Client: The target is a metal-sensitive transcriptional regulator from Bacillota.

Target sequence: MNQQGADHIEQVSGEIKDDLNKRLRRIEGQVRGLQRMIEEDRPCQEVVYQVAAVKAAVVQVAMTILSNQLASCLTEEVAKGGNPETAIKQFTDVFKKFY

Starting minibinder: SREERAEEKHRRYVSTIGKAFARVIKEARDEGDMKEALSVMDAAIGAFAFNSPELAARLAEKVEETDLDDEEEREKLIEEFIEILEEDQ

Structure prediction before any mutation:
């Protein structure tokens, strides 16, 4: 993708990486918690609720990545006088995978 | 002032992008593609989160207030979303 646009326009790209890593570390902890629940023979419903929480957290990581990329692409399109609707439609197809 | 010019530039950018999202949402609505319309709405919230968080929060609040299983509430949400996106910032 356009790295010049991302670096030039998003002065918070390091901040986004830090946020993503924090979310991933939390997911690691949740997965370790899930492993303990399974080892402890916790009730099936409790385990599945924890699996759902992990799934939601992973989806949020993907959504953050996609949203950051879309914002960068939209900024680039406006700056070059392009058509932001094209970028919107292209990224919407990817967002649909997470419904 | 320079700060006022920067703010005006940002508002024009946000308004331009908002209107683009609104047009795409309207197109999906007119085609009866509710999944597409909802997906574009999620993309809008995500895209504004980085540089217009107040607008993103306002849009997200409307989604949170809505029972998406209720057809009438879904249709009302889409129209309200379009209205917010078309506002001059």
């Amino acid at each position: 993708m356009n790295q010049q646009g991302a670096d030039h326009i998003e002065q918070v790209s390091g901040e986004i990486k830090d946020d993503l890593n924090k979310r991933l570390r939390r997911i690691e902890g949740q997965v370790r918690g899930l492993q303990r629940m399974i080892e402890e023979d916790r009730p099936c419903q409790e385990v599945v609720y924890q699996v759902a929480a992990v799934k939601a957290a992973v989806v949020q990581v993907a959504m953050t990545i996609l949203s950051n990329q879309l914002a960068s692409c939209l900024t680039e399109e406006v700056a070059k006088g392009g058509n932001p609707e094209t970028a919107i439609k292209q990224f919407t197809d990817v967002f649909k995978k997470f419904y | 002032s320079r700060e006022e010019r920067a703010e005006e530039k940002h508002r024009r950018y946000v308004s331009t992008i908002g209107k683009a999202f609104a047009r795409v949402i309207k197109e999906a609505r007119d085609e009866g593609d509710m999944k597409e319309a909802l997906s574009v709405m999620d993309a809008a919230i995500g895209a504004f989160a980085f540089n217009s968080p107040e607008l993103a929060a306002r849009l997200a609040e409307k989604v949170e207030e809505t029972d998406l299983d209720d057809e009438e509430e879904r249709e009302k949400l889409i129209e309200e979303f379009i209205e917010i996106l078309e506002e001059d910032q």

Consultant: Every structure and outcome discussed here is computed, and none comes from a measurement.

Client: What does S39I do? The binder's S39, in helix 2, rests against target K96.

Consultant: Predicted affinity increases, and this becomes the working design. I39 keeps the K96 contact and reaches target Y99. A larger nonpolar side chain probably suits the lysine's carbon stem and the aromatic ring.

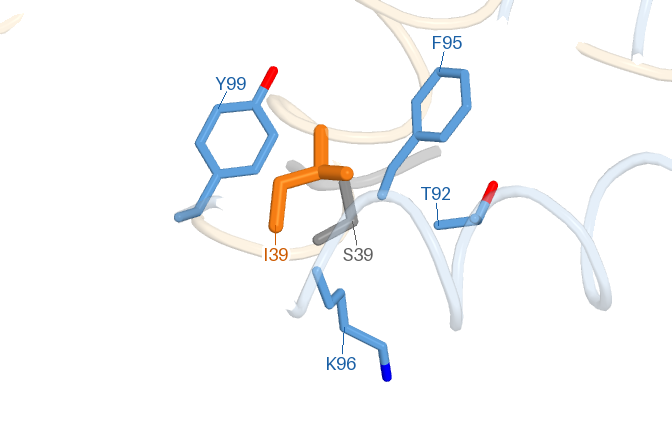
S39I, with the old side chain gray, the new one orange, and target T92, F95, K96 and Y99 blue. These views use one predicted model apiece and draw its polar contacts as dashes; the description keeps to bonds found in a majority of the models.

Client: And V24D, in helix 1? The valine touches target E85, I88 and K89.

Consultant: This design is expected to be a weaker binder, so V24 stays. D24 forms a salt bridge with K89 but loses the valine's packing, and binder Y13, A20 and V40 also lose interactions. A carboxylate likely sits poorly between nonpolar I88 and acidic E85.

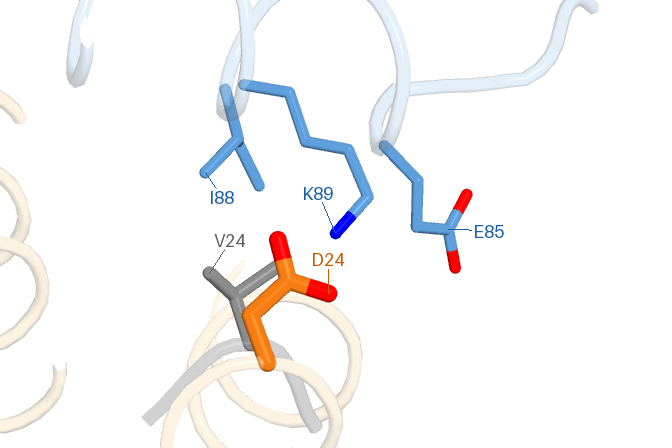
V24D beside target E85, I88 and K89.

Client: Binder Y13, in helix 1, contacts target T75 and V78 and hydrogen-bonds to T75. How does Y13L fare?

Consultant: The replacement is predicted to be helpful and is carried forward. Leucine keeps both contacts without the hydrogen bond, while binder T16 now meets V78 and I39 meets target T92. The smaller side chain may let the helices settle more snugly.

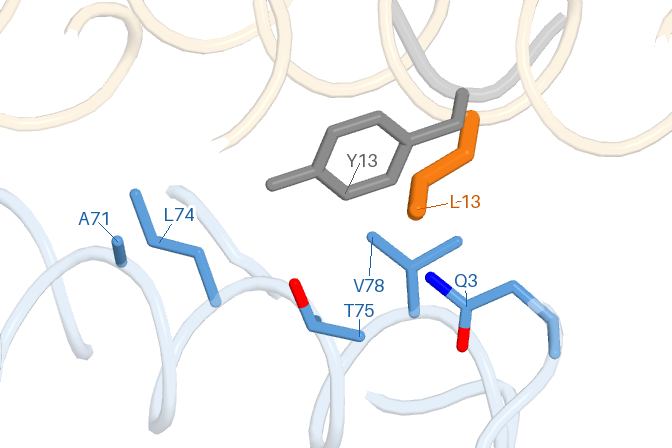
Y13L near target L74, T75 and V78.

Client: What about F50Y? In the working design, this helix 2 phenylalanine lies against target V12 and I16.

Consultant: Predicted affinity is about the same, so F50 remains. Tyrosine keeps the I16 contact and trades V12 for a hydrogen bond to target D19, apparently an even exchange.

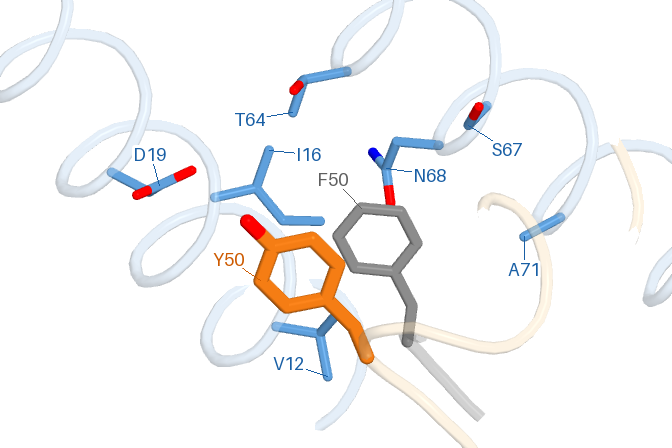
F50Y with target V12, I16 and D19.

Client: Binder E36, in helix 2, forms a salt bridge with target K96. What happens with E36Q?

Consultant: It is predicted to be harmless but brings no gain, and is not kept. Glutamine hydrogen-bonds to target T92 and K96, which may compensate for the lost charge pair.

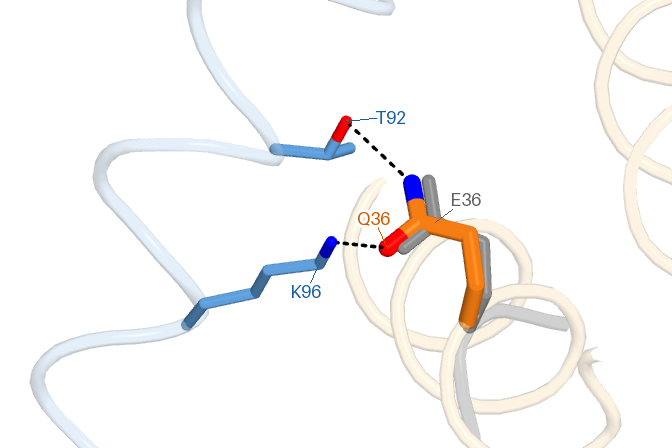
E36Q beside target T92 and K96.

Client: And N51I? That helix 2 asparagine only grazes target A71 and T75.

Consultant: Predicted affinity is higher, and I51 joins I39 and L13 in the working design. It sits against A71, which binder A47 and F50 now touch too. Nonpolar carbon probably covers this alanine better than a polar amide does.

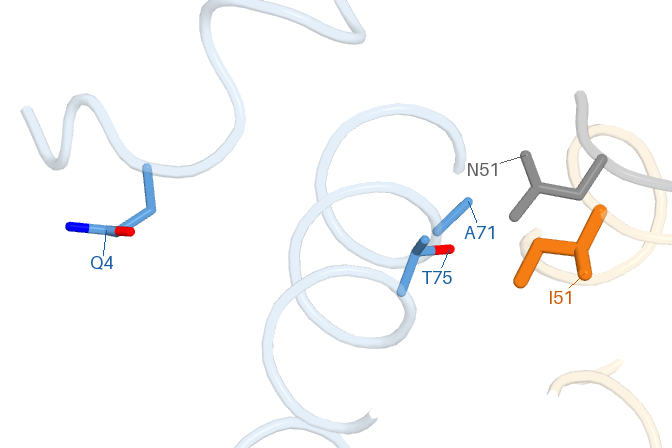
N51I near target Q4, A71 and T75.

Client: One helical turn away, binder A47 contacts target L70 and A71. What does A47I do?

Consultant: Predicted affinity decreases sharply, so A47 stays. Isoleucine also reaches target S67, but binder I51 loses its contact with A71. The branched side chain probably wedges apart a closely fitted region.

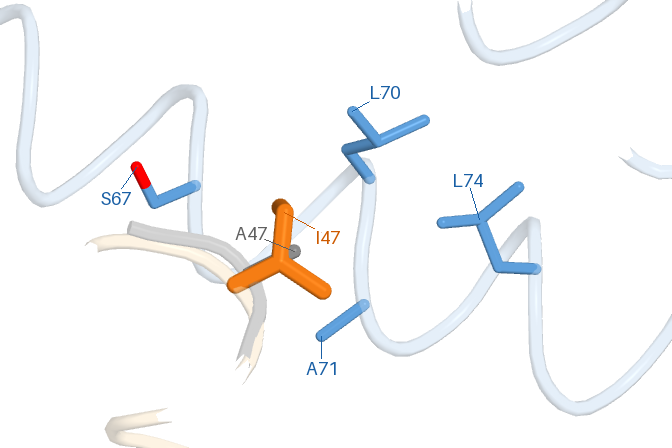
A47I among target S67, L70, A71 and L74.

Client: How about A20H, where the helix 1 alanine rests on target P84?

Consultant: Predicted affinity hardly moves, and A20 is retained. Histidine still touches P84 and adds packing and a hydrogen bond with target E85. Binder I17 loses target V78, which may cancel the benefit.

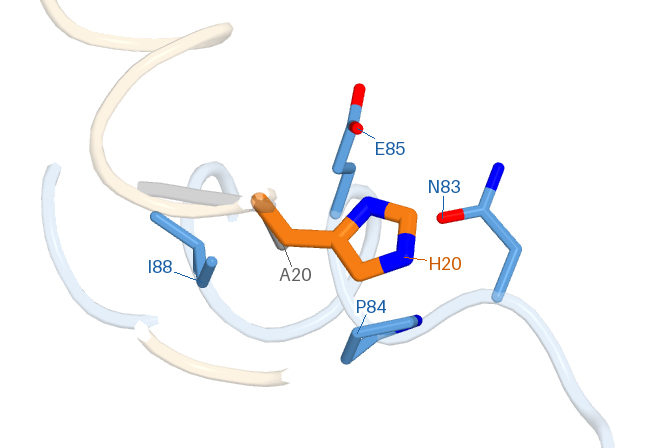
A20H beside target P84, E85 and I88.

Client: Binder E27, in helix 1, pairs with target K89 and lies near the like-charged E85. What about E27Y?

Consultant: That is computed to be strongly unfavorable, and the working design is unchanged. The variant has no reliably predicted placement on the target, so there are no contacts to explain the result.

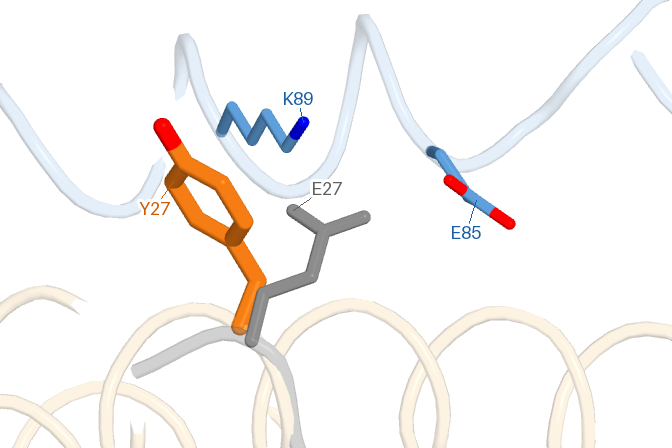
E27Y laid onto the earlier design's pose, with target E85 and K89.

Client: Binder F50 now touches target I16, S67, N68 and A71. What is the effect of F50D?

Consultant: The design is expected to be a much weaker binder and is set aside. Its binding arrangement is uncertain. Plausibly, a short, charged side chain cannot stand in for a ring on this partly nonpolar surface.

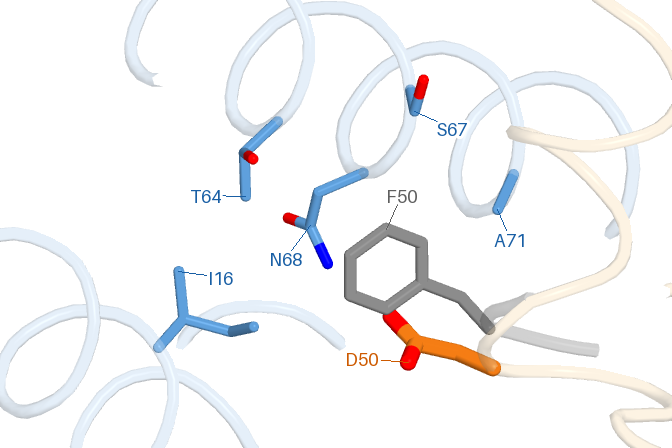
F50D laid onto the earlier design's pose, with target I16, S67, N68 and A71.

Client: And F50T, starting from those same contacts?

Consultant: Predicted affinity is lower, so F50 stays. Threonine only brushes target N68 and A71. Taken with the tyrosine and aspartate results, this suggests the position needs the reach and surface of a large ring.

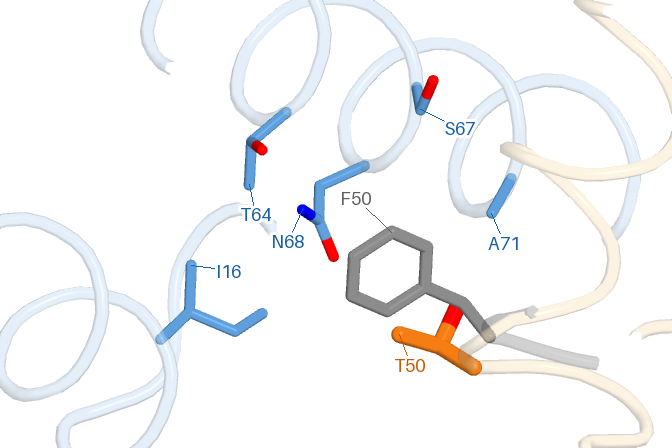
F50T near target I16, S67, N68 and A71.

Client: Binder A43, in helix 2, sits against target F95. How does A43Y fare?

Consultant: It is predicted to be harmful, and alanine is kept. Tyrosine touches target M63, L66, S67, L70, F91, T92 and F95 and hydrogen-bonds to the F91 backbone. However, binder D42 loses its hydrogen bond and packing with target Y99. Making room for the ring probably costs more than the added contacts return.

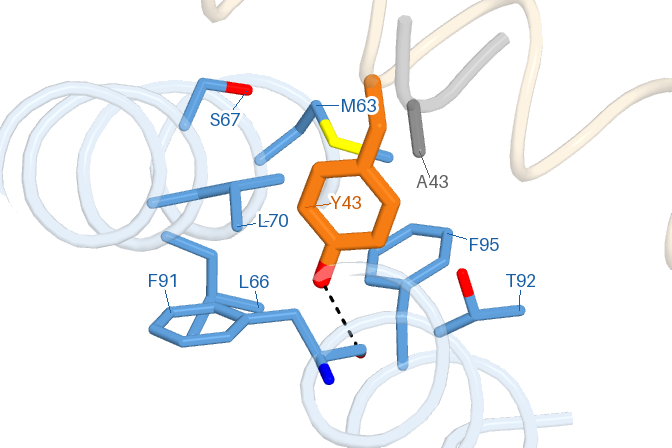
A43Y among target M63, L66, L70, F91 and F95.

Client: What about T16I, in the binder's helix 1? The threonine contacts target V78.

Consultant: Predicted affinity is essentially unchanged, so T16 remains. Isoleucine touches the same valine and finds no new partner, which may be why the extra nonpolar surface adds nothing.

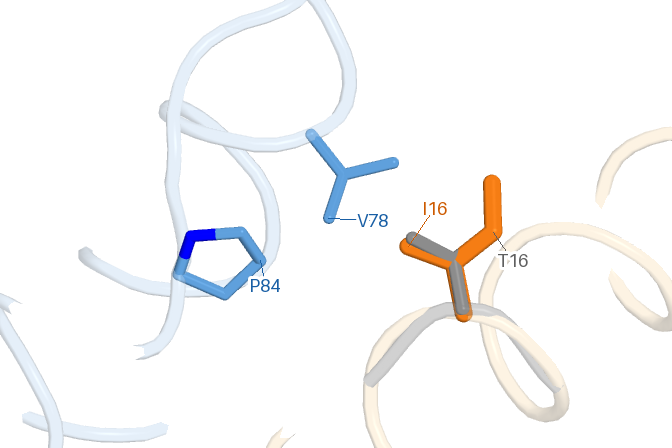
T16I beside target V78 and P84.

Client: And E36D? Binder E36 still pairs with target K96, and it lies close to the target's acidic D93.

Consultant: The replacement is computed to be neutral and is not adopted. Aspartate keeps the salt bridge and avoids D93, suggesting that this repulsion costs little.

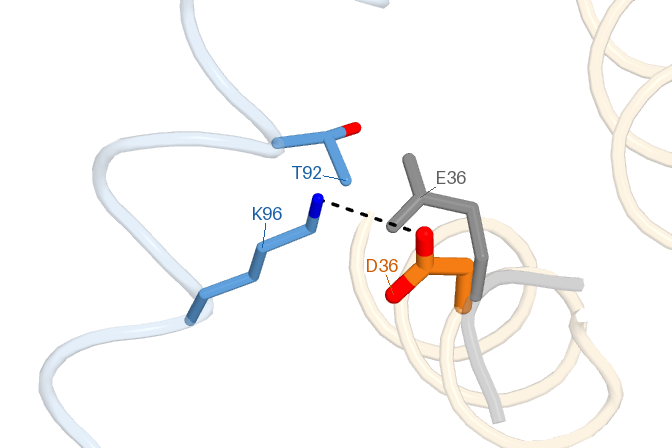
E36D with target T92 and K96.

Client: What does V24A do, given that valine's contacts with target E85, I88 and K89?

Consultant: Predicted affinity stays about level, and the working design keeps valine. Alanine only skims E85 and I88, and binder R23 no longer packs against E85. Since losing this packing is tolerated, the penalty for V24D more likely comes from its charge.

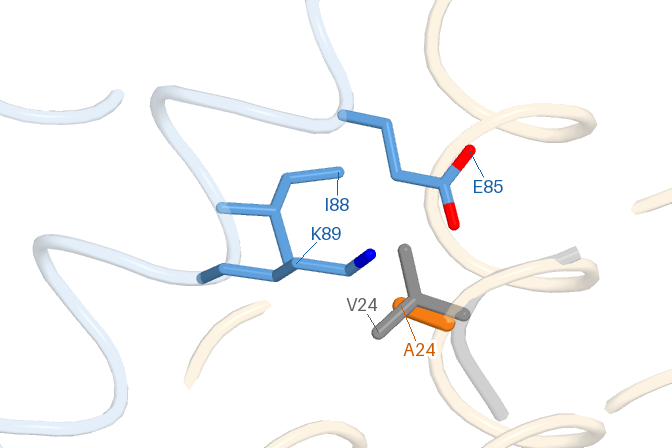
V24A near target E85, I88 and K89.

Client: And E27P, replacing the glutamate that pairs with target K89 near E85?

Consultant: It is predicted to be harmless, with no advantage, so E27 stays. Proline makes no lasting contact with the target. The salt bridge therefore seems dispensable, and its loss alone cannot account for the E27Y result.

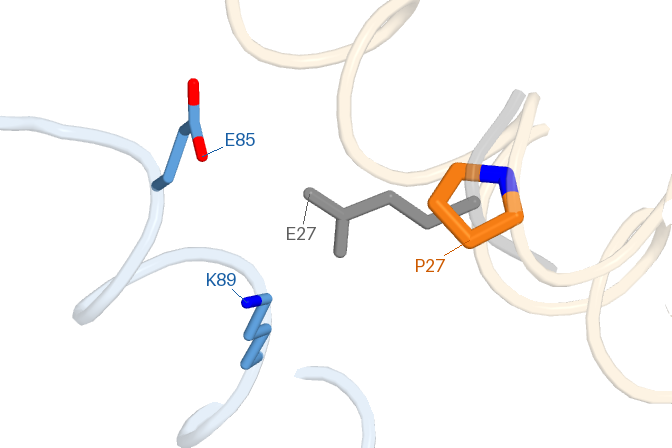
E27P beside target E85 and K89.

Client: Which design ranks highest overall?

Consultant: The one carrying Y13L, S39I and N51I. It is expected to be a much stronger binder than the starting design, and its interface is predicted with confidence.

Its sequence: SREERAEEKHRRLVSTIGKAFARVIKEARDEGDMKEALIVMDAAIGAFAFISPELAARLAEKVEETDLDDEEEREKLIEEFIEILEEDQ

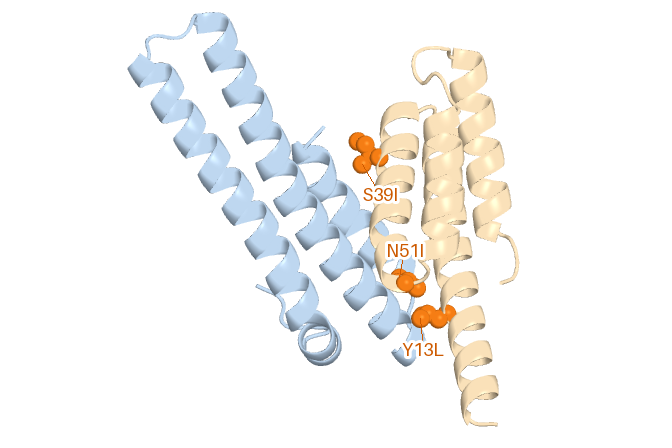
The whole final complex, with the target pale blue, the binder pale orange, and binder L13, I39 and I51 as orange spheres.

Client: So what does this target want from a binder?

Consultant: The predictions favor a largely nonpolar face spread over two helices. The gains come from medium-sized aliphatic side chains: leucine at binder position 13 against target T75 and V78, isoleucine at 39 against T92, K96 and Y99, and isoleucine at 51 against A71. Position 50 prefers an aromatic ring that reaches target I16. Binder I17 and F21 cover target L74, R23 pairs with target E85, and D42 hydrogen-bonds to target Y99, though no replacement tests these four.

The predictions also favor keeping binder positions 43 and 47 small, where they face target F95, L70 and A71. They argue against bulk there, aspartate at 24 or 50, threonine at 50 and tyrosine at 27. Position 36 accepts glutamate, aspartate or glutamine, and new hydrogen bonds from 20 or 50 bring no predicted gain in affinity. A side chain's fit seems to matter more here than how many contacts it adds.